# Side-chain swaps in a minibinder against a MerR family regulator

The target is a bacterial MerR family transcriptional regulator, possibly just one domain of it.

Target sequence: MKTVNEVSKIAGISVRTLQYYDRIGLLKPTDYSDAGYRLYSDADVKQLQYILLFRELEFPLKEIKAIVHSKKFDEAEAVDQQITLLSLKRDRLEALLNFAKRIKSSGGTYMDFTVFDTGKIDDYARQA

Starting binder sequence: PLELFDDPEYRRLLDAEDAADASEDVDLDDSLRRVLALQGQIIAFFERHGAPELVEEYYRRPR

Predicted starting complex, target first:
């Protein structure tokens, strides 16, 4: 079992964030110490990893809560979704990088607004 | 010293943090952002008063 301070150090998030996650029912500790500190199991820390990956993908906390508490929640499916979304975001970033390089090499005259379209990422996130 | 938990500045910051936390609006991300900003001010309050060790006690208080 890990204390809230230990989890905070490992995950790189504040103790207050973990307290907030408990209060809103996103991530509840498995137990409490005699002094009243939150205690997290290895399973709780693993769940936190999925939550943090969705946060990196810019999912709202309300949506993350709905996903991880769904009766149909499957960890393998969640990771597959996260991999797909990360791959789409990487591809978009690479396209934006190449666009910026094209602007630089053209002396600022090249134009292409289609690189700002997020529809592909948004469509996939909606299906999940 | 423990008297800092009775300081009017601390009480105002804590009350603001609790109000932001207690918000049941549809934007949990905005509520978290407000709570963390106020936490930062509370931590700075303890540091300014030479009592950074009291941050642990601040975390222990019921919420």
């Amino acid at each position: 079992m890990k204390t809230v301070n230990e989890v905070s150090k490992i995950a790189g998030i504040s103790v207050r964030t973990l307290q907030y996650y408990d209060r809103i029912g996103l991530l509840k500790p498995t137990d409490y110490s005699d002094a009243g500190y939150r205690l997290y199991s290895d399973a709780d820390v693993k769940q936190l990893q999925y939550i943090l990956l969705f946060r990196e993908l810019e999912f709202p906390l309300k949506e993350i809560k709905a996903i991880v508490h769904s009766k149909k929640f499957d960890e393998a499916e969640a990771v597959d979704q996260q991999i797909t979304l990360l791959s789409l975001k990487r591809d978009r970033l690479e396209a934006l990088l190449n666009f910026a390089k094209r602007i630089k090499s053209s002396g600022g005259t090249y134009m292409d607004f289609t690189v700002f379209d997020t529809g592909k990422i948004d469509d996939y996130a909606r299906q999940a | 010293p423990l008297e800092l938990f009775d300081d009017p500045e601390y009480r105002r910051l804590l009350d603001a943090e609790d109000a932001a936390d207690a918000s049941e609006d549809v934007d949990l991300d905005d509520s978290l952002r407000r709570v963390l900003a106020l936490q930062g001010q509370i931590i700075a309050f303890f540091e300014r008063h030479g009592a950074p060790e009291l941050v642990e006690e601040y975390y222990r208080r019921p919420r």

All structures and binding outcomes here are predictions from modelled complexes, not measurements.

## Round 1: Leu32Phe

Per the model, Leu32Phe sends binding sharply downward from the starting design, which remains the running best. Leu32, in the binder's third helix, rests against the target's Thr17, Tyr20 and Leu61. With phenylalanine there, the model finds no reliable placement for the binder. Both side chains are hydrophobic, so the likely trouble is shape: a broad, rigid ring may not fit where leucine does.

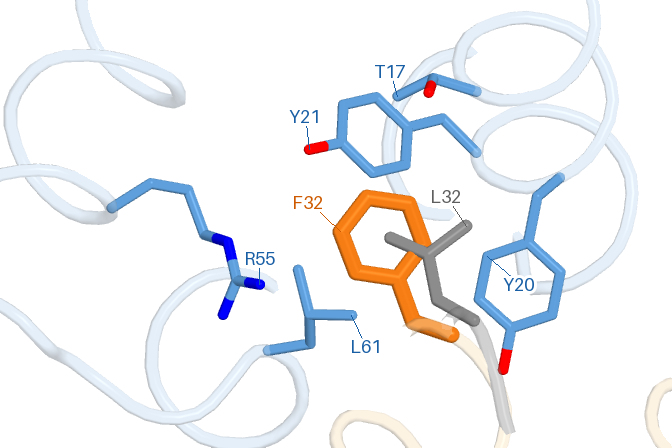
Leu32Phe beside target Thr17, Tyr20 and Leu61, with the old side chain gray, the new one orange and target residues blue. Only one of the repeated predictions is pictured each time, with dashes for its possible hydrogen bonds; only those that persist from model to model count as bonds in the text.

## Round 2: Leu28Tyr

Leu28Tyr leaves predicted affinity about where it is, so the running best keeps its leucine. This third-helix residue lies against the target's Ile24, Leu61 and Lys62, and makes a hydrogen bond involving the backbone with target Tyr20. Tyrosine preserves all of that. There seems to be room for a ring here, but it finds no new partners.

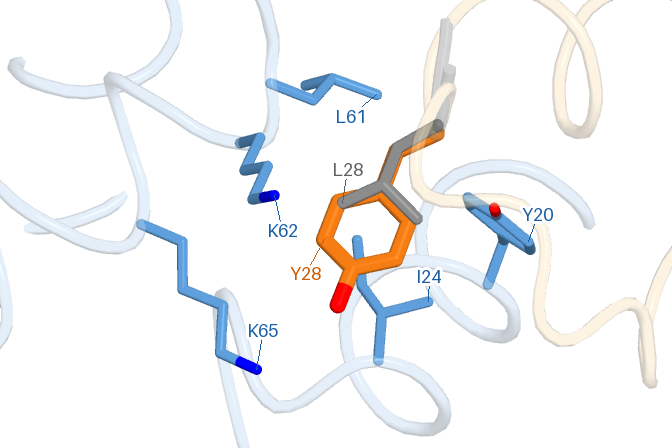
Leu28Tyr with target Tyr20, Ile24, Leu61 and Lys62.

## Round 3: Leu32Lys

The predicted effect of Leu32Lys is strongly detrimental, and the swap is dropped. In place of leucine's contacts with target Thr17, Tyr20 and Leu61, we get a complex too uncertain to interpret. Lysine probably pays for bringing a charge into a largely nonpolar patch, especially with the target's Arg55 nearby.

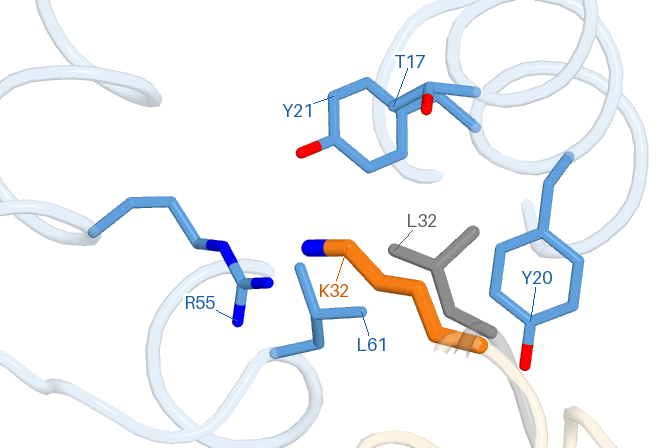
Leu32Lys laid onto the earlier design's pose, with target Thr17, Tyr20, Arg55 and Leu61.

## Round 4: Leu36Met

With Leu36Met, the modelled interaction is undermined, so Leu36 stays. One helical turn beyond position 32, this leucine leans on the target's Arg16, whose stem offers some nonpolar surface. The methionine variant has no dependable docking position. Its more flexible chain may hold the local packing less firmly, though the contacts don't establish a cause.

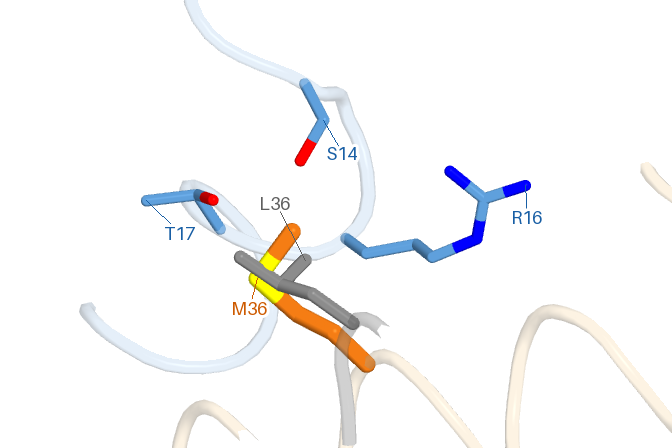
Leu36Met near target Ser14, Arg16 and Thr17.

## Round 5: Gln39Pro

Set against the running best, Gln39Pro is predicted to bind worse and is discarded. Gln39 sits farther along the third helix and also touches target Arg16. With proline, the binder's position becomes uncertain. Proline lacks the backbone NH that a helix needs for hydrogen bonding, so it plausibly distorts this stretch as well as removing the side chain's reach.

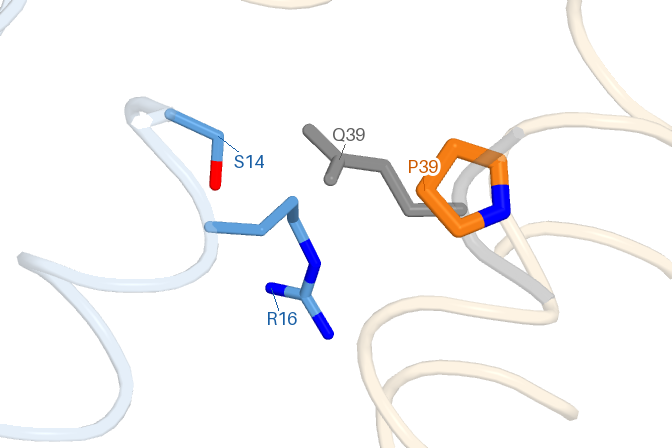
Gln39Pro beside target Ser14 and Arg16.

## Round 6: Ser31Gly

After Ser31Gly, computed binding moves neither up nor down to speak of, and the running best is unchanged. Ser31, in the third helix, only grazes the target's Tyr20, and so does glycine. The binder's Val35 picks up a contact with that tyrosine, without evident benefit. The serine hydroxyl looks dispensable.

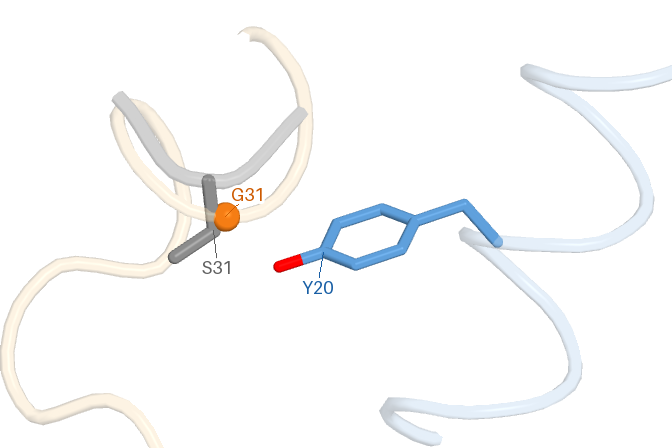
Ser31Gly next to target Tyr20.

## Round 7: Leu28Phe

The Leu28Phe swap barely alters predicted affinity and isn't carried forward. Phenylalanine keeps the backbone-mediated hydrogen bond with target Tyr20 and the packing against target Ile24, Leu61 and Lys62. Together with round 2, this suggests that position 28 accepts various large hydrophobic side chains, with or without a hydroxyl.

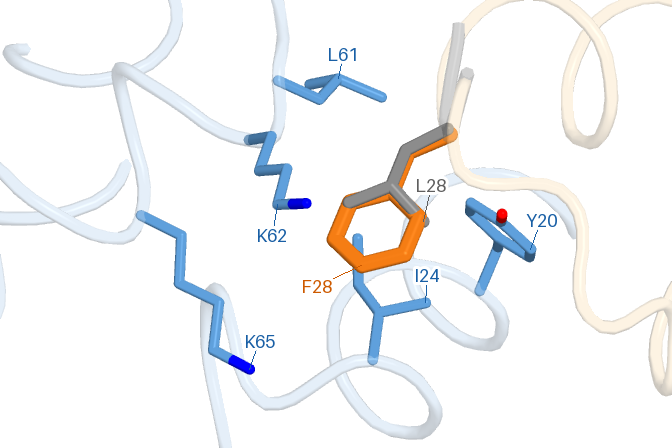
Leu28Phe among target Tyr20, Ile24, Leu61 and Lys62.

## Round 8: Leu32Tyr

Leu32Tyr has a detrimental effect on predicted binding, so leucine stays. The model can no longer place the binder with confidence, leaving no clear replacement for the packing on target Thr17, Tyr20 and Leu61. An ill-fitting ring is again the likely cause. The setback is milder than with phenylalanine, a difference the contacts don't explain.

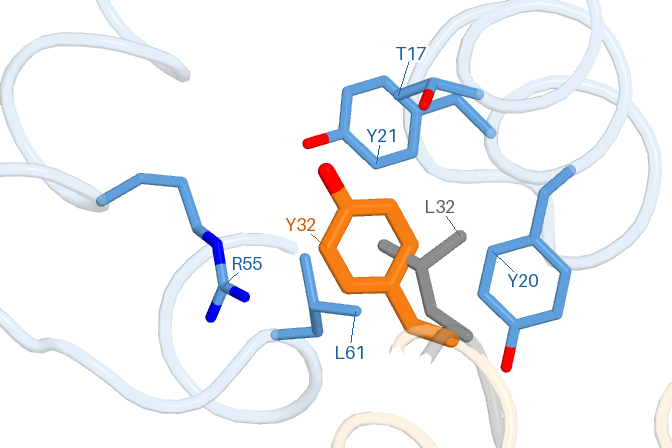
Leu32Tyr with target Thr17, Tyr20, Tyr21 and Leu61.

## Round 9: Asp29Val

Asp29Val badly undermines the predicted interaction and is left behind. Asp29, in the third helix, forms a salt bridge with the target's Arg55, accepts a hydrogen bond from the backbone of target Leu61, and nestles against target Pro60 and Leu61. Valine's side chain can provide neither polar interaction, and no trustworthy complex emerges. The carboxylate probably acts as an anchor beside the hydrophobic patch.

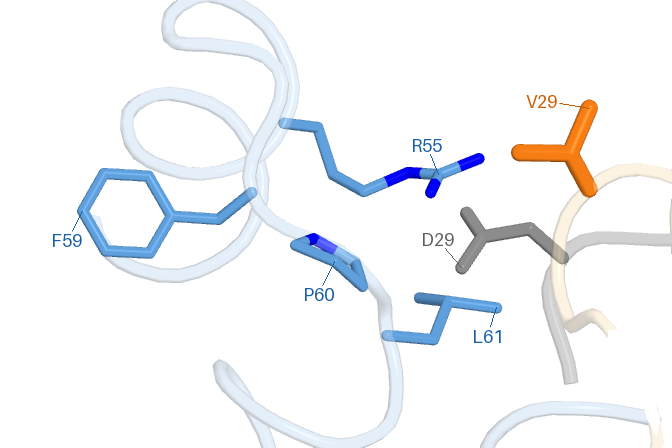
Asp29Val laid onto the earlier design's pose, with target Arg55, Pro60 and Leu61.

## Round 10: Ser31Ala

Compared with the running best, Ser31Ala is predicted to bind better, and it becomes the new running best. Like serine, alanine only brushes target Tyr20. The contacts change elsewhere: the binder's Arg63 now lies against target Arg16 and makes a backbone-mediated hydrogen bond with target Arg38, while binder Arg60 loses its packing on target Tyr37.

Local contacts don't account for the gain. Alanine favors helices more than serine or glycine does, so it may steady the helix carrying binder Leu28, Asp29 and Leu32. That would also fit glycine's failure to help.

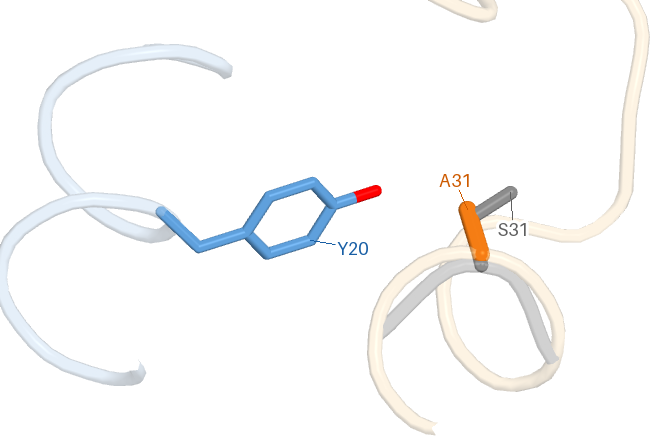
Ser31Ala next to target Tyr20.

## Round 11: Asp15Ala

Per the model, adding Asp15Ala to the Ala31 design leaves binding roughly level, and the swap isn't kept. Position 15 is in the binder's second helix, and neither residue makes lasting contact with the target. Neither losing a charge nor adding a helix-friendly alanine seems to matter at this spot.

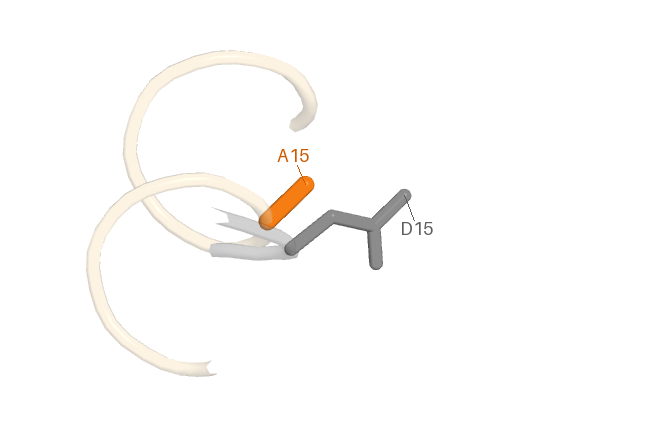
Asp15Ala, with no target residue close enough to be drawn.

## Round 12: Leu32Val

Leu32Val greatly decreases predicted affinity, so the running best stands. Valine is shorter than leucine and may fail to reach across target Thr17, Tyr20 and Leu61; its branch next to the backbone also suits helices poorly. The model gives no reliable bound arrangement. Going smaller appears to be no more workable here than going larger.

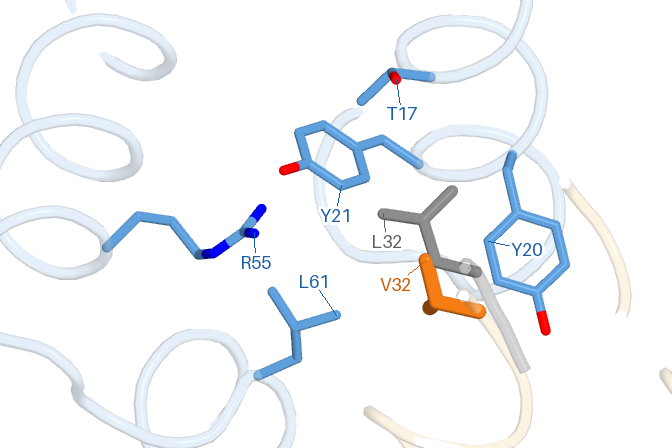
Leu32Val facing target Thr17, Tyr20 and Leu61.

## Round 13: Leu32Phe with Ala31 in place

The computed effect of Leu32Phe, now on the Ala31 design, is again strongly detrimental, and it is dropped. Leucine's fit against target Thr17, Tyr20 and Leu61 once more gives way to an uncertain complex. Whatever alanine contributes next door, it apparently doesn't make room for the ring.

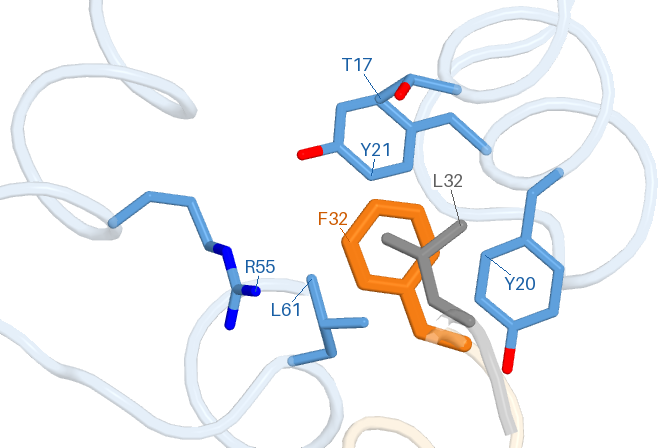
Leu32Phe with target Thr17, Tyr20, Arg55 and Leu61.

## Round 14: Arg63Gly

Arg63Gly weakens the modelled interaction, so arginine is retained. Arg63 is the binder's last residue, in a loop, and its positive charge sits close to that of target Arg16. However, it also packs against target Arg16 and Gln19 and has the backbone-mediated bond with target Arg38.

Glycine merely skims target Arg23 and Arg38. Binder Glu17 gains packing on target Arg16, and binder Tyr59 gains contacts with target Val15 and Gln19, but these don't make up the difference. The long side chain's contacts seem to outweigh the charge repulsion.

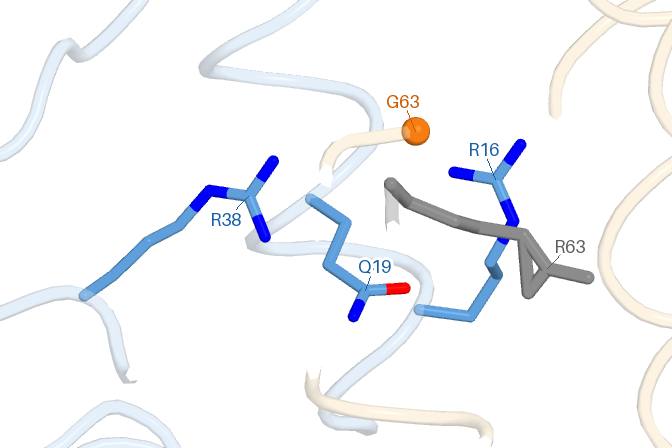
Arg63Gly near target Arg16, Gln19 and Arg38.

## Round 15: Asp21Arg

Next to the running best, Asp21Arg is predicted to bind far worse and is rejected. Asp21, in the second helix, forms salt bridges with the target's Arg16 and Arg23 and also lies against the latter. The arginine variant has no dependable placement. Reversing the charge presumably turns attraction to those arginines into repulsion, while adding bulk.

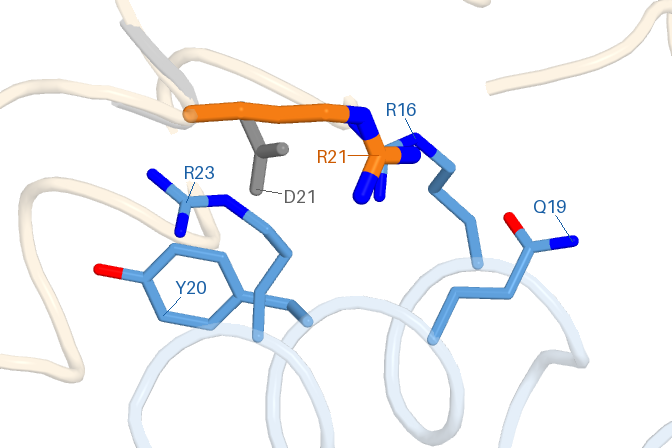
Asp21Arg laid onto the earlier design's pose, with target Arg16, Tyr20 and Arg23.

## Round 16: Glu17Leu

Modelled binding falls steeply after Glu17Leu, so glutamate stays. Glu17 sits one turn before Asp21 and makes its own salt bridge with target Arg16. Leucine could cover an arginine's stem but cannot pair with its charge, and the model loses confidence in the complex. Acidic partners for target Arg16 look important.

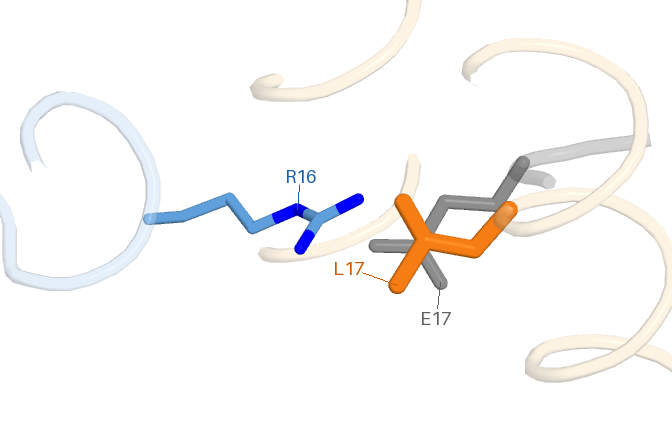
Glu17Leu facing target Arg16.

## Round 17: Gln39Glu

Gln39Glu greatly increases predicted affinity and joins Ala31 in the running best. Glutamate keeps glutamine's packing on target Arg16 and adds a hydrogen bond to target Ser14. Elsewhere, binder Glu17 gains packing on target Arg16 while binder Leu36 loses it, and binder Tyr59 settles against target Val15 with a backbone-mediated bond to target Gln19.

The side chain keeps nearly the same shape, and unlike proline it suits a helix. The gain plausibly comes from the new hydrogen bond and from extra negative charge near target Arg16, although no salt bridge from Glu39 is seen.

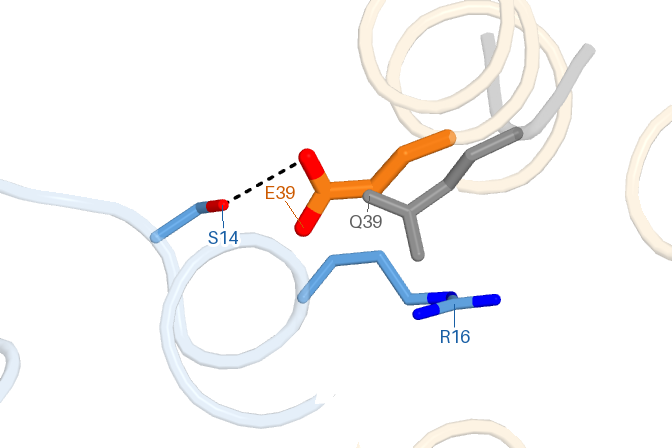
Gln39Glu beside target Ser14 and Arg16.

## Round 18: Asp21Glu

The predicted effect of Asp21Glu is about neutral, and the running best keeps aspartate. The longer acid retains the salt bridge with target Arg16, the packing on target Tyr20 and Arg23, and a backbone-mediated bond with Arg23, but loses the salt bridge to Arg23. Binder Tyr58 and Tyr59 gain packing on target Arg16 as binder Glu17 loses it. These shifts may cancel out. Taken with round 15, negative charge seems to matter more here than exact length.

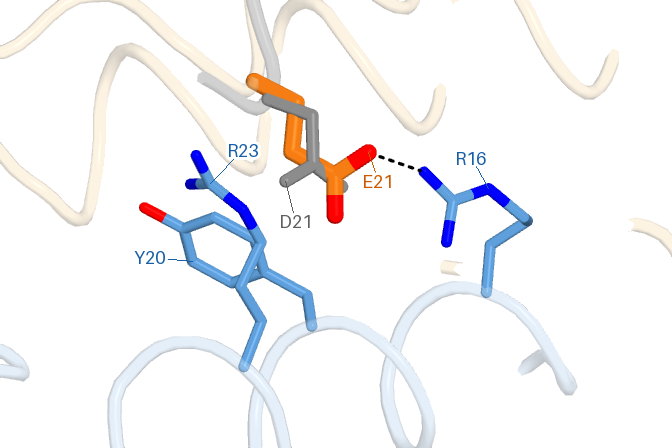
Asp21Glu with target Arg16, Tyr20 and Arg23.

## The final design

The overall best is Ser31Ala+Gln39Glu. It is predicted to bind far better than the starting design, with a confidently modelled interface.

Final binder sequence: PLELFDDPEYRRLLDAEDAADASEDVDLDDALRRVLALEGQIIAFFERHGAPELVEEYYRRPR

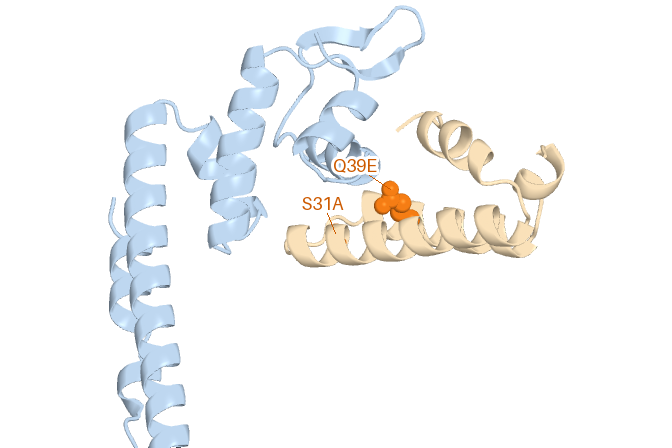
The whole final complex, with the target pale blue, the binder pale orange and the side chains that differ from the start as orange spheres.

## What this target wants from a binder

The predictions favor acids around the target's arginines. Binder Glu17 pairs with Arg16, Asp21 with Arg16 and Arg23, and Asp29 with Arg55 and the backbone of Leu61. Binder Glu39 lies against target Arg16 and hydrogen bonds to target Ser14. Position 21 tolerates either acid, but avoid arginine there, hydrophobic replacements at 17 and 29, and proline at 39.

Against target Tyr20 and Leu61, the predictions favor leucine at binder position 32 over every alternative tried, whether smaller, aromatic or charged. Position 28 is more forgiving, accepting leucine, phenylalanine or tyrosine. Alanine is preferred at 31, probably for helix support, and leucine over methionine at 36.

At the binder's tail, the predictions favor keeping Arg63, which reaches target Arg16 and Gln19, over trimming it to glycine. Binder Val35, Glu56, Tyr59 and Arg60 complete the modelled interface, touching target Arg16, Asn5, Val15 and Tyr37 respectively, but they are never swapped, so their preferences remain open.